The target is a CheW-like domain-containing protein from Gammaproteobacteria.

Target sequence: MSDTDVLPEAVNEQSNSQDLGAWILPISAQTNVAVGKYELKYIEYINHCVSLPGLPAFCEQGFIWRNRFIPVLDIHSLVTRRRIPTTDKEQLAAIVAYENTQGKVSMGAILLRGVPKLSSVKPAQSAPLVSLAPEFQLLSQAAFKDGDNLYPVLDLPGLFNRTPVDLLSVH

Starting minibinder sequence: LLTFEEMKEEIEEAIEEELEEEEEEEEEEDEEEKEELKEEKRERVLEEAREFLKLFAEWFEQQLKKQ

Here is the predicted structure of the unmutated complex.
């Protein structure tokens, strides 16, 4: 006989957000992407960096943070297919949570090139994925407009769980 | 050009070095309990790195064909 579980009282859609929030993440001087409000856990400077030689340019480093191995993705490098040289300057990263292929919460990092901003997003701001530039369509789960700006909402499991061959493939 | 196995070994060695550096920065307050936790920490970090690196086996295969 298994343990009798304690049923959660009325666990309905209370986790919804009347305030649909997204973090705007600068990945270059000209380009921003977004993640959900609760997907961004920390903003950290990268220290204890580990070089990952031979990997694609967009994932050439990881770092050890709070007893975790955190892979670092350079989304700008991924979408432009160019190697973006690292510098001696401190690099800022967004530590994000995603569900790995085993159903467990893992953490990854998205390289930042500016200070993130929290934005309030209403349903009317939703935009179709086809309105995104082609290079972002494969990487995004959603999109929204804010003024003249169109923001891809990254598909974090798709980014961190897919092989580089799949991520770099052209359709 | 490194083989996939050579790359994994280099990365694991680099991770061990960084973990060792972190451990040196910590004070040794409770040595017995800390030693067991250090081993669990090291293994967790290495396991996470190995899981991530599994995504790249095919990538390395393709890079070798290009050579």
């Amino acid at each position: 006989m298994s343990d009798t579980d304690v049923l959660p009282e009325a666990v309905n859609e209370q986790s919804n957000s009347q305030d649909l929030g997204a973090w705007i993440l600068p990945i270059s001087a000209q380009t921003n992407v977004a993640v959900g409000k609760y997907e961004l856990k920390y903003i950290e400077y990268i220290n204890h960096c580990v070089s990952l030689p031979g990997l694609p340019a967009f994932c050439e480093q990881g770092f050890i943070w709070r007893n975790r191995f955190i892979p670092v993705l350079d989304i700008h490098s991924l979408v432009t297919r160019r190697r973006i040289p690292t510098t001696d300057k401190e690099q800022l990263a967004a530590i994000v949570a995603y569900e790995n292929t085993q159903g467990k919460v893992s953490m990854g990092a998205i390289l930042l090139r500016g200070v993130p901003k929290l934005s309030s997003v209403k349903p009317a701001q939703s935009a179709p994925l086809v309105s995104l530039a082609p290079e972002f369509q494969l990487l995004s789960q959603a999109a929204f407009k804010d003024g003249d700006n169109l923001y891809p909402v990254l598909d974090l499991p798709g980014l961190f769980n897919r092989t580089p061959v799949d991520l770099l493939s052209v359709h | 050009l490194l083989t996939f196995e050579e790359m994994k070994e280099e990365i694991e060695e680099a991770i061990e070095e960084e973990l060792e550096e972190e451990e040196e920065e910590e004070e040794e307050e409770d040595e017995e309990e800390k030693e067991e936790l250090k081993e669990e920490k090291r293994e967790r970090v290495l396991e996470e790195a190995r899981e991530f690196l599994k995504l790249f086996a095919e990538w390395f295969e393709q890079q070798l064909k290009k050579q």

All structures here are predicted, and every verdict on binding comes from scoring their interfaces rather than from measurement.

Q: The starting design is the first reference, meaning the best design so far. Its Leu19 touches target Ile64, while its Glu48 meets target Arg68 and hydrogen-bonds to the Phe69 backbone. What do the binder swaps L19I and E48R do?

A: The predicted effect is strongly negative, and the variant cannot be placed reliably on the target. Repulsion between the new arginine and target Arg68 is plausible, though neither swap is isolated.

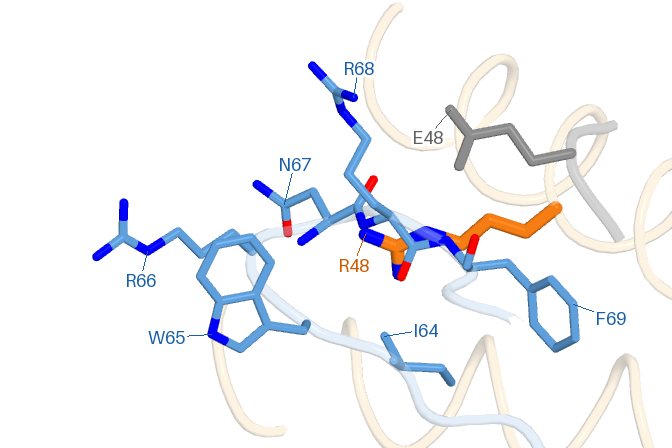
E48R is overlaid on the reference pose near target Arg68 and Phe69, with the old side chain gray, the new one orange and target residues blue. Only one of the repeated predictions is pictured each time, with dashes for its possible hydrogen bonds; the description keeps to bonds found in a majority of the models.

Q: What if E48M alone replaces that glutamate beside target Arg68 and Phe69?

A: Binding becomes far less likely, by the model, again with no trustworthy pose. Methionine is uncharged, so losing an acidic, hydrogen-bonding group appears harmful even without repulsion.

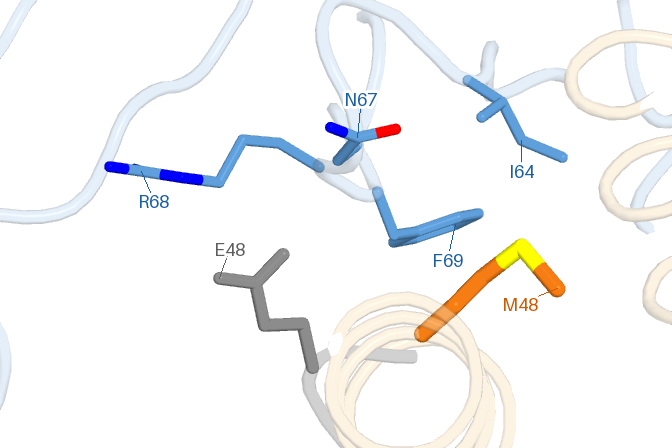
E48M is overlaid on the reference pose beside target Arg68 and Phe69.

Q: E48D shortens the same side chain, and A49V enlarges a neighbor touching target Phe69. How does the pair fare?

A: The modelled interface improves, and this variant becomes the reference. Binder Asp48 keeps the backbone hydrogen bond and gains a salt bridge to target Arg68, while both new residues contact Phe69. The shorter acid probably positions its charge better, although the valine may contribute.

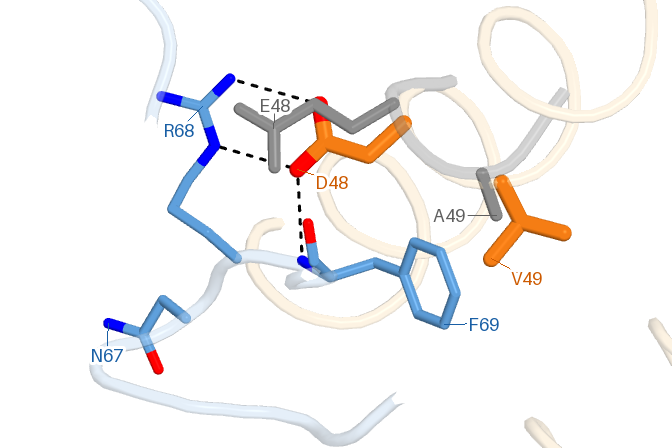
E48D and A49V are shown with target Asn67, Arg68 and Phe69.

Q: Binder Met7, Val49 and Gln62 touch target Pro53, Phe69 and Val165, respectively. What follows from M7W, V49Y and Q62H?

A: The variant is far inferior by the score. The tryptophan spans target Leu52, Pro53 and Leu55 and bonds to the Pro53 backbone. The tyrosine retains Phe69, but the histidine has no lasting partner. Binder Ile11 leaves target Leu52 and Pro53 for Ile64 and Phe69, suggesting that the added bulk disturbs nearby packing.

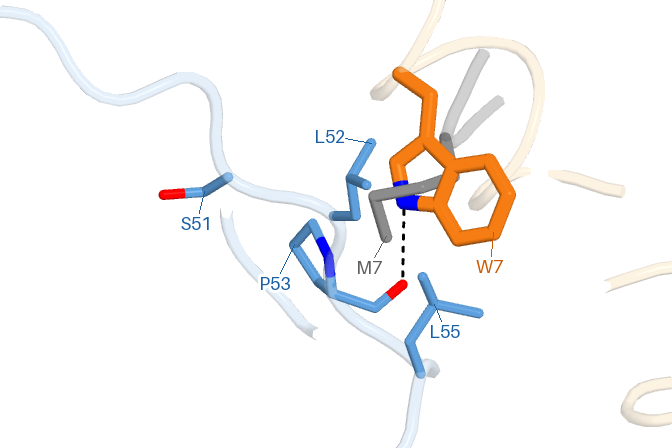
M7W appears near target Leu52, Pro53 and Leu55, with the old binder overlaid on the new pose.

Q: Binder Arg44 and Asp48 both meet target Arg68, and binder Phe52 rests against target Leu55, Phe69 and Pro71. What about R44N, D48S and F52M?

A: These swaps are predicted to diminish binding sharply. The serine keeps the backbone bond but loses the salt bridge, the asparagine grazes target Asn67, and the methionine touches Leu52, Phe69 and Pro71. The missing charge pair is one likely cause.

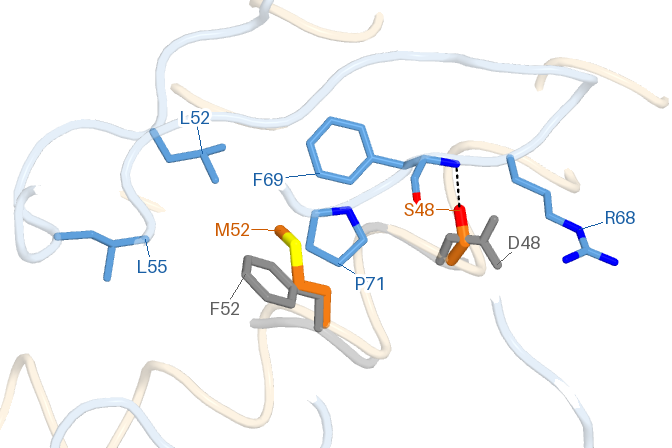
F52M and D48S are drawn with target Leu52, Arg68, Phe69 and Pro71.

Q: How does F52L alone affect the site at target Leu55, Phe69 and Pro71?

A: The modelled interface deteriorates badly. The leucine finds no stable contact, the binder shifts, and its Phe56 loses target Pro56 and Cys59. In this reference, the ring at position 52 seems to steady the pose.

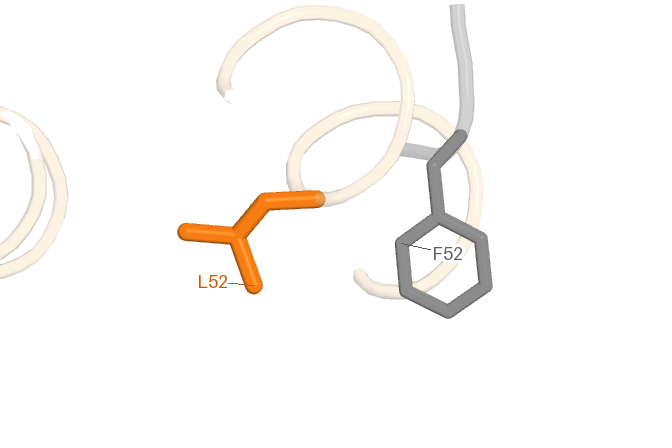
F52L is shown with the old binder overlaid on the new pose.

Q: Binder Ile11 contacts target Leu52 and Pro53, and binder Glu58 contacts target Val165. What do I11F and E58P bring?

A: Their predicted effect is negative. The phenylalanine reaches target Val50, Leu52 and Phe69, while the proline only brushes Val165. Proline lacks a backbone hydrogen-bond donor and may disrupt the second helix, but this variant cannot separate the swaps.

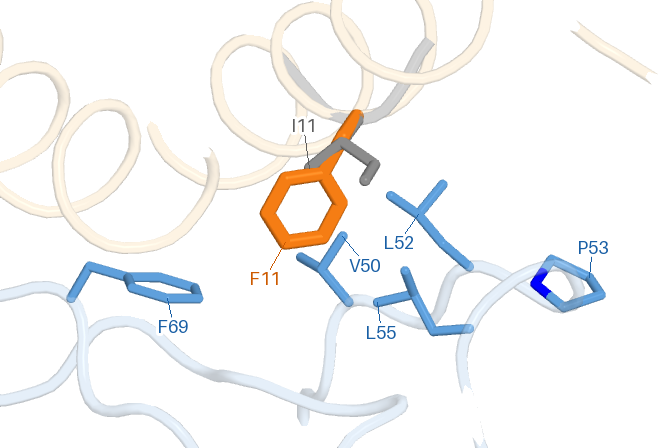
I11F sits among target Val50, Leu52, Pro53 and Phe69.

Q: Binder Met7 touches target Pro53, Arg44 adjoins target Arg68, and Phe56 covers target Leu55, Pro56, Cys59 and Pro164. What happens with M7F, R44L and F56A?

A: Predicted binding is about level, so the reference stays. In a shifted pose, the alanine keeps only target Leu55, the leucine skims Asn67 and Arg68, and the new phenylalanine meets Val50, Ser51 and Leu52. Gains along the first helix may offset the lost ring.

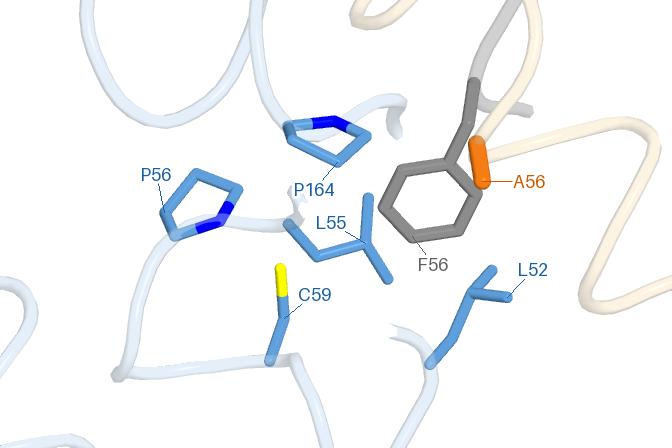
F56A is shown with target Leu55, Pro56, Cys59 and Pro164.

Q: Binder Glu18 touches target Val50 and Ile64, and Phe52 lies on the target's Phe69 patch. Binder Trp59 bonds to the target's Gly54 backbone and contacts Pro56, Pro164 and Leu168. How do E18W, F52S and W59M fare?

A: By the model, this variant is much less likely to bind, and no dependable pose emerges. Removing two aromatic side chains probably strips away important packing, though the added tryptophan could also interfere.

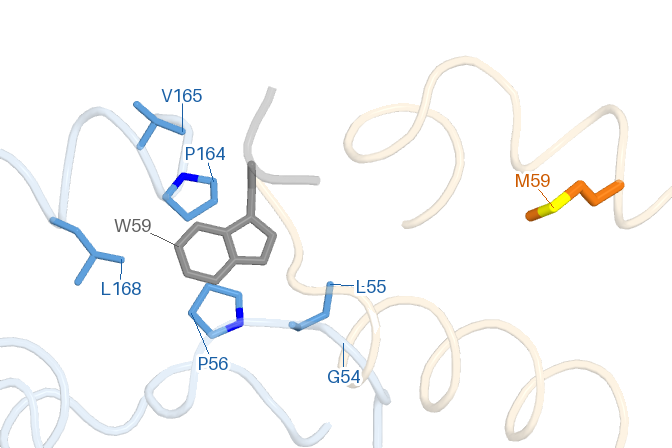
W59M is overlaid on the reference pose near target Gly54, Pro56, Pro164 and Leu168.

Q: What results from M7F, beside target Pro53, together with F56N, which replaces the ring on target Leu55, Pro56, Cys59 and Pro164?

A: The predicted effect is roughly neutral, and neither swap is kept. The phenylalanine again finds target Val50, Ser51 and Leu52, while the asparagine holds Leu55 and Pro164. Binder Phe56 seems replaceable, at least alongside M7F.

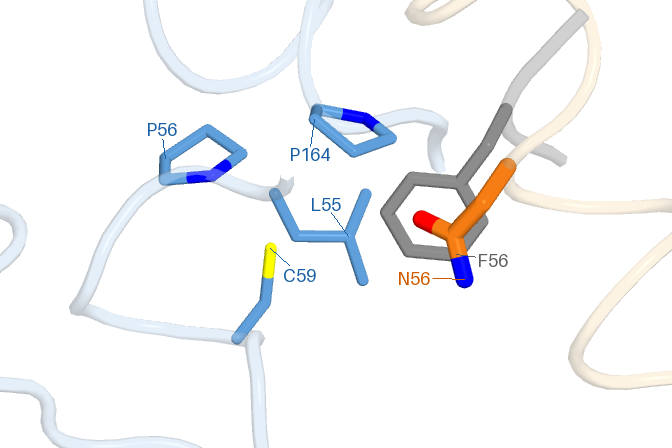
F56N appears beside target Leu55, Pro56, Cys59 and Pro164.

Q: Binder Glu12 has no regular target partner, Glu22 grazes target Ile64, and Lys41 touches target Asn67. What do E12T, E22I and K41R do?

A: Together they are predicted to boost binding, and all three enter the reference. The isoleucine settles against target His48 and Ile64, the arginine keeps Asn67, and the threonine remains unengaged. A nonpolar partner for Ile64 is a plausible explanation, although no swap is tested alone.

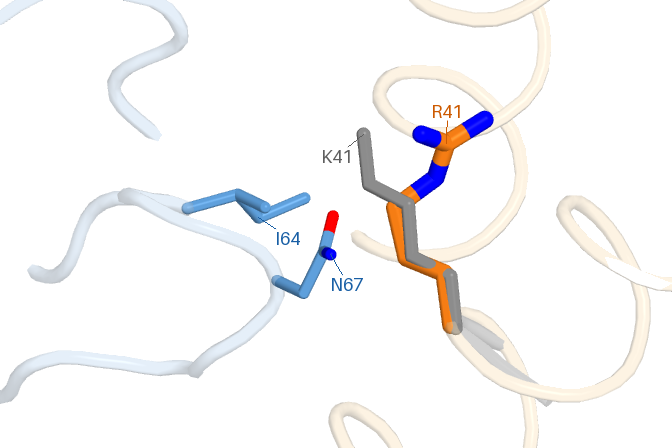
K41R is drawn with target Ile64 and Asn67.

Q: Binder Ile11 now touches only target Leu52. What does I11F do by itself?

A: This variant is superior by the score and becomes the reference. The ring spans target Val50, Ser51, Leu52 and Phe69, apparently filling a largely hydrophobic patch, and binder Phe52 and Phe56 also gain target Leu52. This casts suspicion on E58P in the earlier pairing, though the reference has since changed.

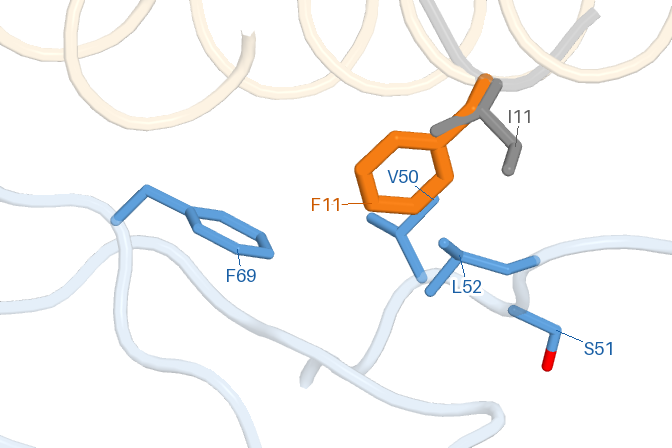
I11F is shown among target Val50, Ser51, Leu52 and Phe69.

Q: Binder Leu2, in a loop, touches target Pro53. Binder Glu18 and, faintly, Ala14 touch target Val50. What comes of L2I, A14N and E18Q?

A: The model sees little difference, and the reference stands. The isoleucine keeps target Pro53, both amides contact Val50, and the glutamine bonds to the His48 backbone. These added contacts do not explain the flat result.

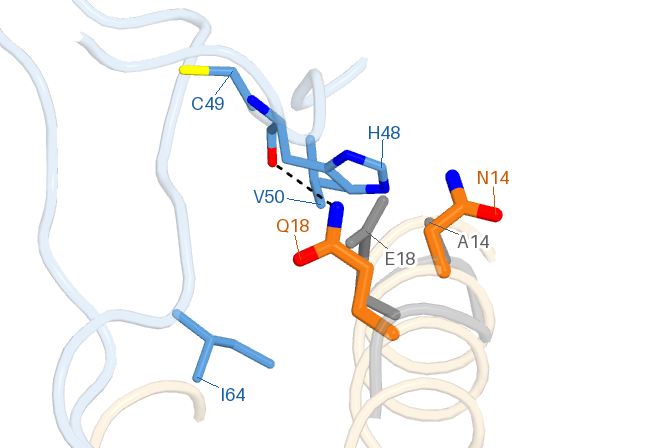
E18Q and A14N appear with target His48, Val50 and Ile64.

Q: Binder Phe11 covers target Val50, Ser51, Leu52 and Phe69, while Phe56 meets target Leu52, Leu55 and Pro164. What about F11W and F56M?

A: A large deterioration follows in the modelled interface. The tryptophan lies on target Leu52, Pro53 and Leu55, gaining a bond to the Pro53 backbone but abandoning Val50, Ser51 and Phe69. The methionine loses Leu52. The larger ring may not fit the original patch, though either swap could be responsible.

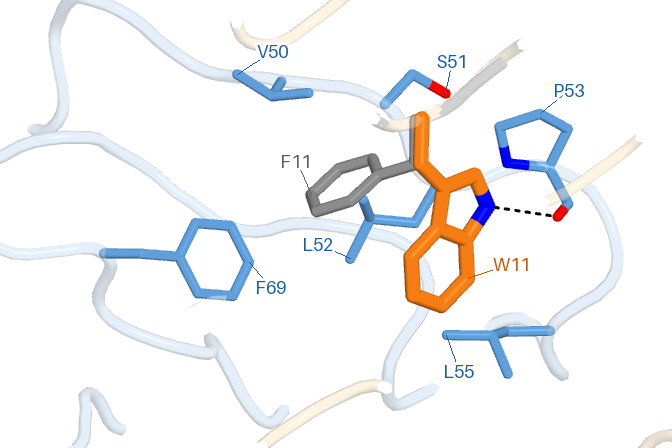
F11W is drawn with target Val50, Leu52, Pro53, Leu55 and Phe69.

Q: Binder Glu18 touches target Val50, and Arg44 sits against the similarly charged target Arg68. How do E18Q and R44L fare?

A: They are about even with the reference by the score and are not adopted. The glutamine bonds to the backbones of target His48 and Ile64, and the leucine contacts Arg68 without repulsion. The new bonds may merely replace bonds to water.

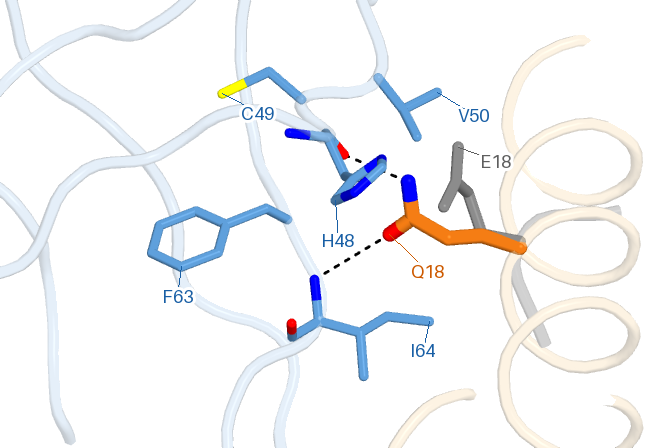
E18Q is shown beside target His48, Val50 and Ile64.

Q: Suppose R44L, next to target Arg68, comes instead with A14N, where alanine skims target Val50. What changes?

A: Predicted binding hardly moves, leaving the reference in place. The asparagine rests on target Val50 and the leucine on Asn67 and Arg68. Both positions may be too peripheral to matter much.

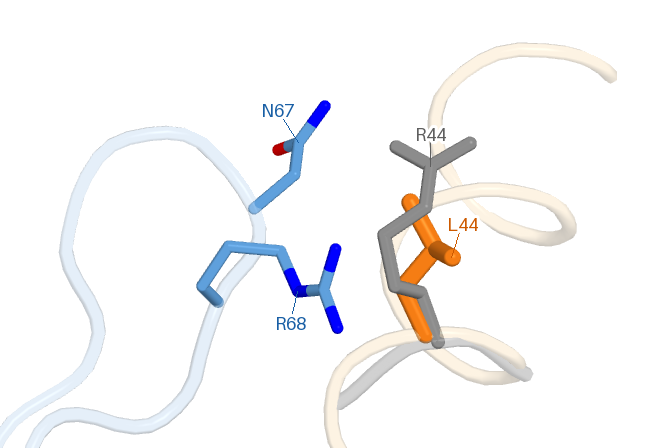
R44L appears with target Asn67 and Arg68.

Q: Binder Met7 and Glu10 touch target Pro53, and Phe52 touches target Leu52, Phe69 and Pro71. What do M7F, E10Q and F52V produce?

A: The variant is about as likely to bind, by the model, and is not kept. The valine retains only target Phe69, the glutamine keeps Pro53, and the new phenylalanine covers Leu52, Pro53 and Leu55. Given the earlier cost of F52L, binder Phe7 and Phe11 may be compensating for the missing ring.

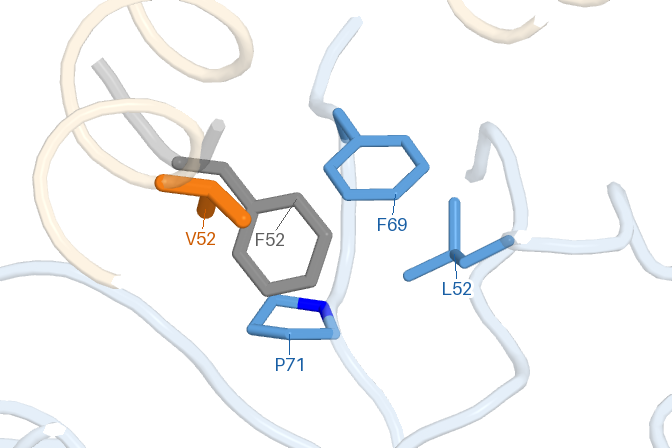
F52V is drawn with target Leu52, Phe69 and Pro71.

Q: What does R44L alone do, removing the positive charge beside target Arg68?

A: The predicted effect is essentially neutral, so the reference is unchanged. The leucine still contacts target Arg68. The neighboring like charges apparently cost little, perhaps because binder Asp48 is close by.

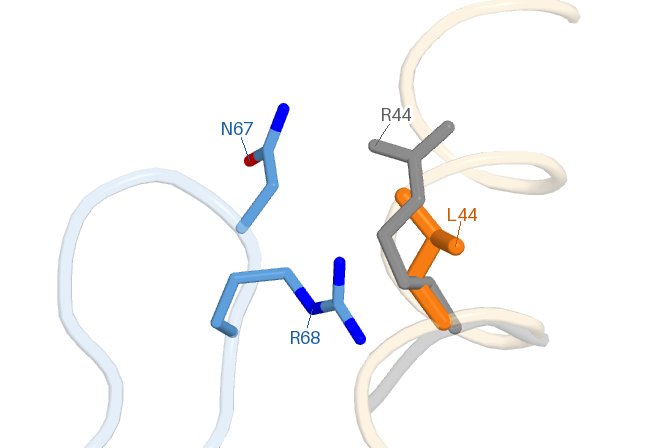
R44L is shown next to target Asn67 and Arg68.

The best design overall carries I11F, E12T, E22I, K41R, E48D and A49V. It is far superior to the start by the score, and its interface is predicted with confidence.

Final sequence: LLTFEEMKEEFTEAIEEELEEIEEEEEEEDEEEKEELKEERRERVLEDVREFLKLFAEWFEQQLKKQ

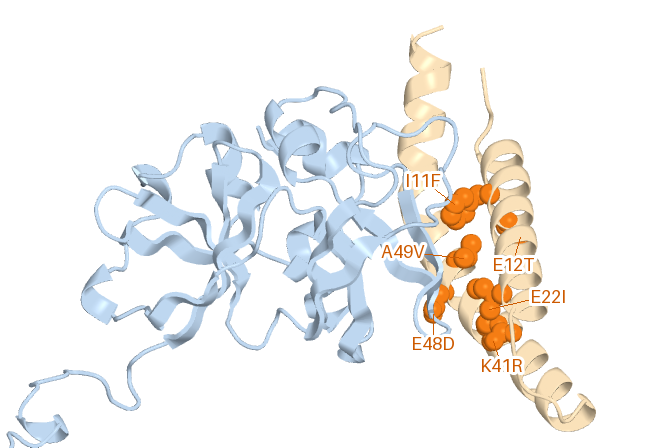
The final complex has the target in pale blue, the binder in pale orange and side chains that differ from the start as orange spheres.

Against this target, the predictions favor broad hydrophobic packing with one well-placed acid. That acid is binder Asp48, which pairs with target Arg68 and bonds to the Phe69 backbone. They favor phenylalanine at binder positions 11 and 52, around target Leu52 and Phe69, although valine at 52 is tolerated in a variant with Phe7 and Phe11. Nonpolar Ile22 and Val49 on the binder suit target Ile64 and Phe69, though each arrives with other swaps. Binder Trp59, supported by Phe56 and Phe60, covers the target's Gly54 to Pro56 loop and the region around Pro164.

The predictions argue against giving up the acid at binder position 48 or shrinking Phe52 without nearby compensation. Less certainly, since these come from combined swaps, they disfavor tryptophan at 7 or 11, proline at 58 and the loss of Trp59. Extra hydrogen bonds at binder position 18 and removal of the charge at 44 bring no clear predicted gain.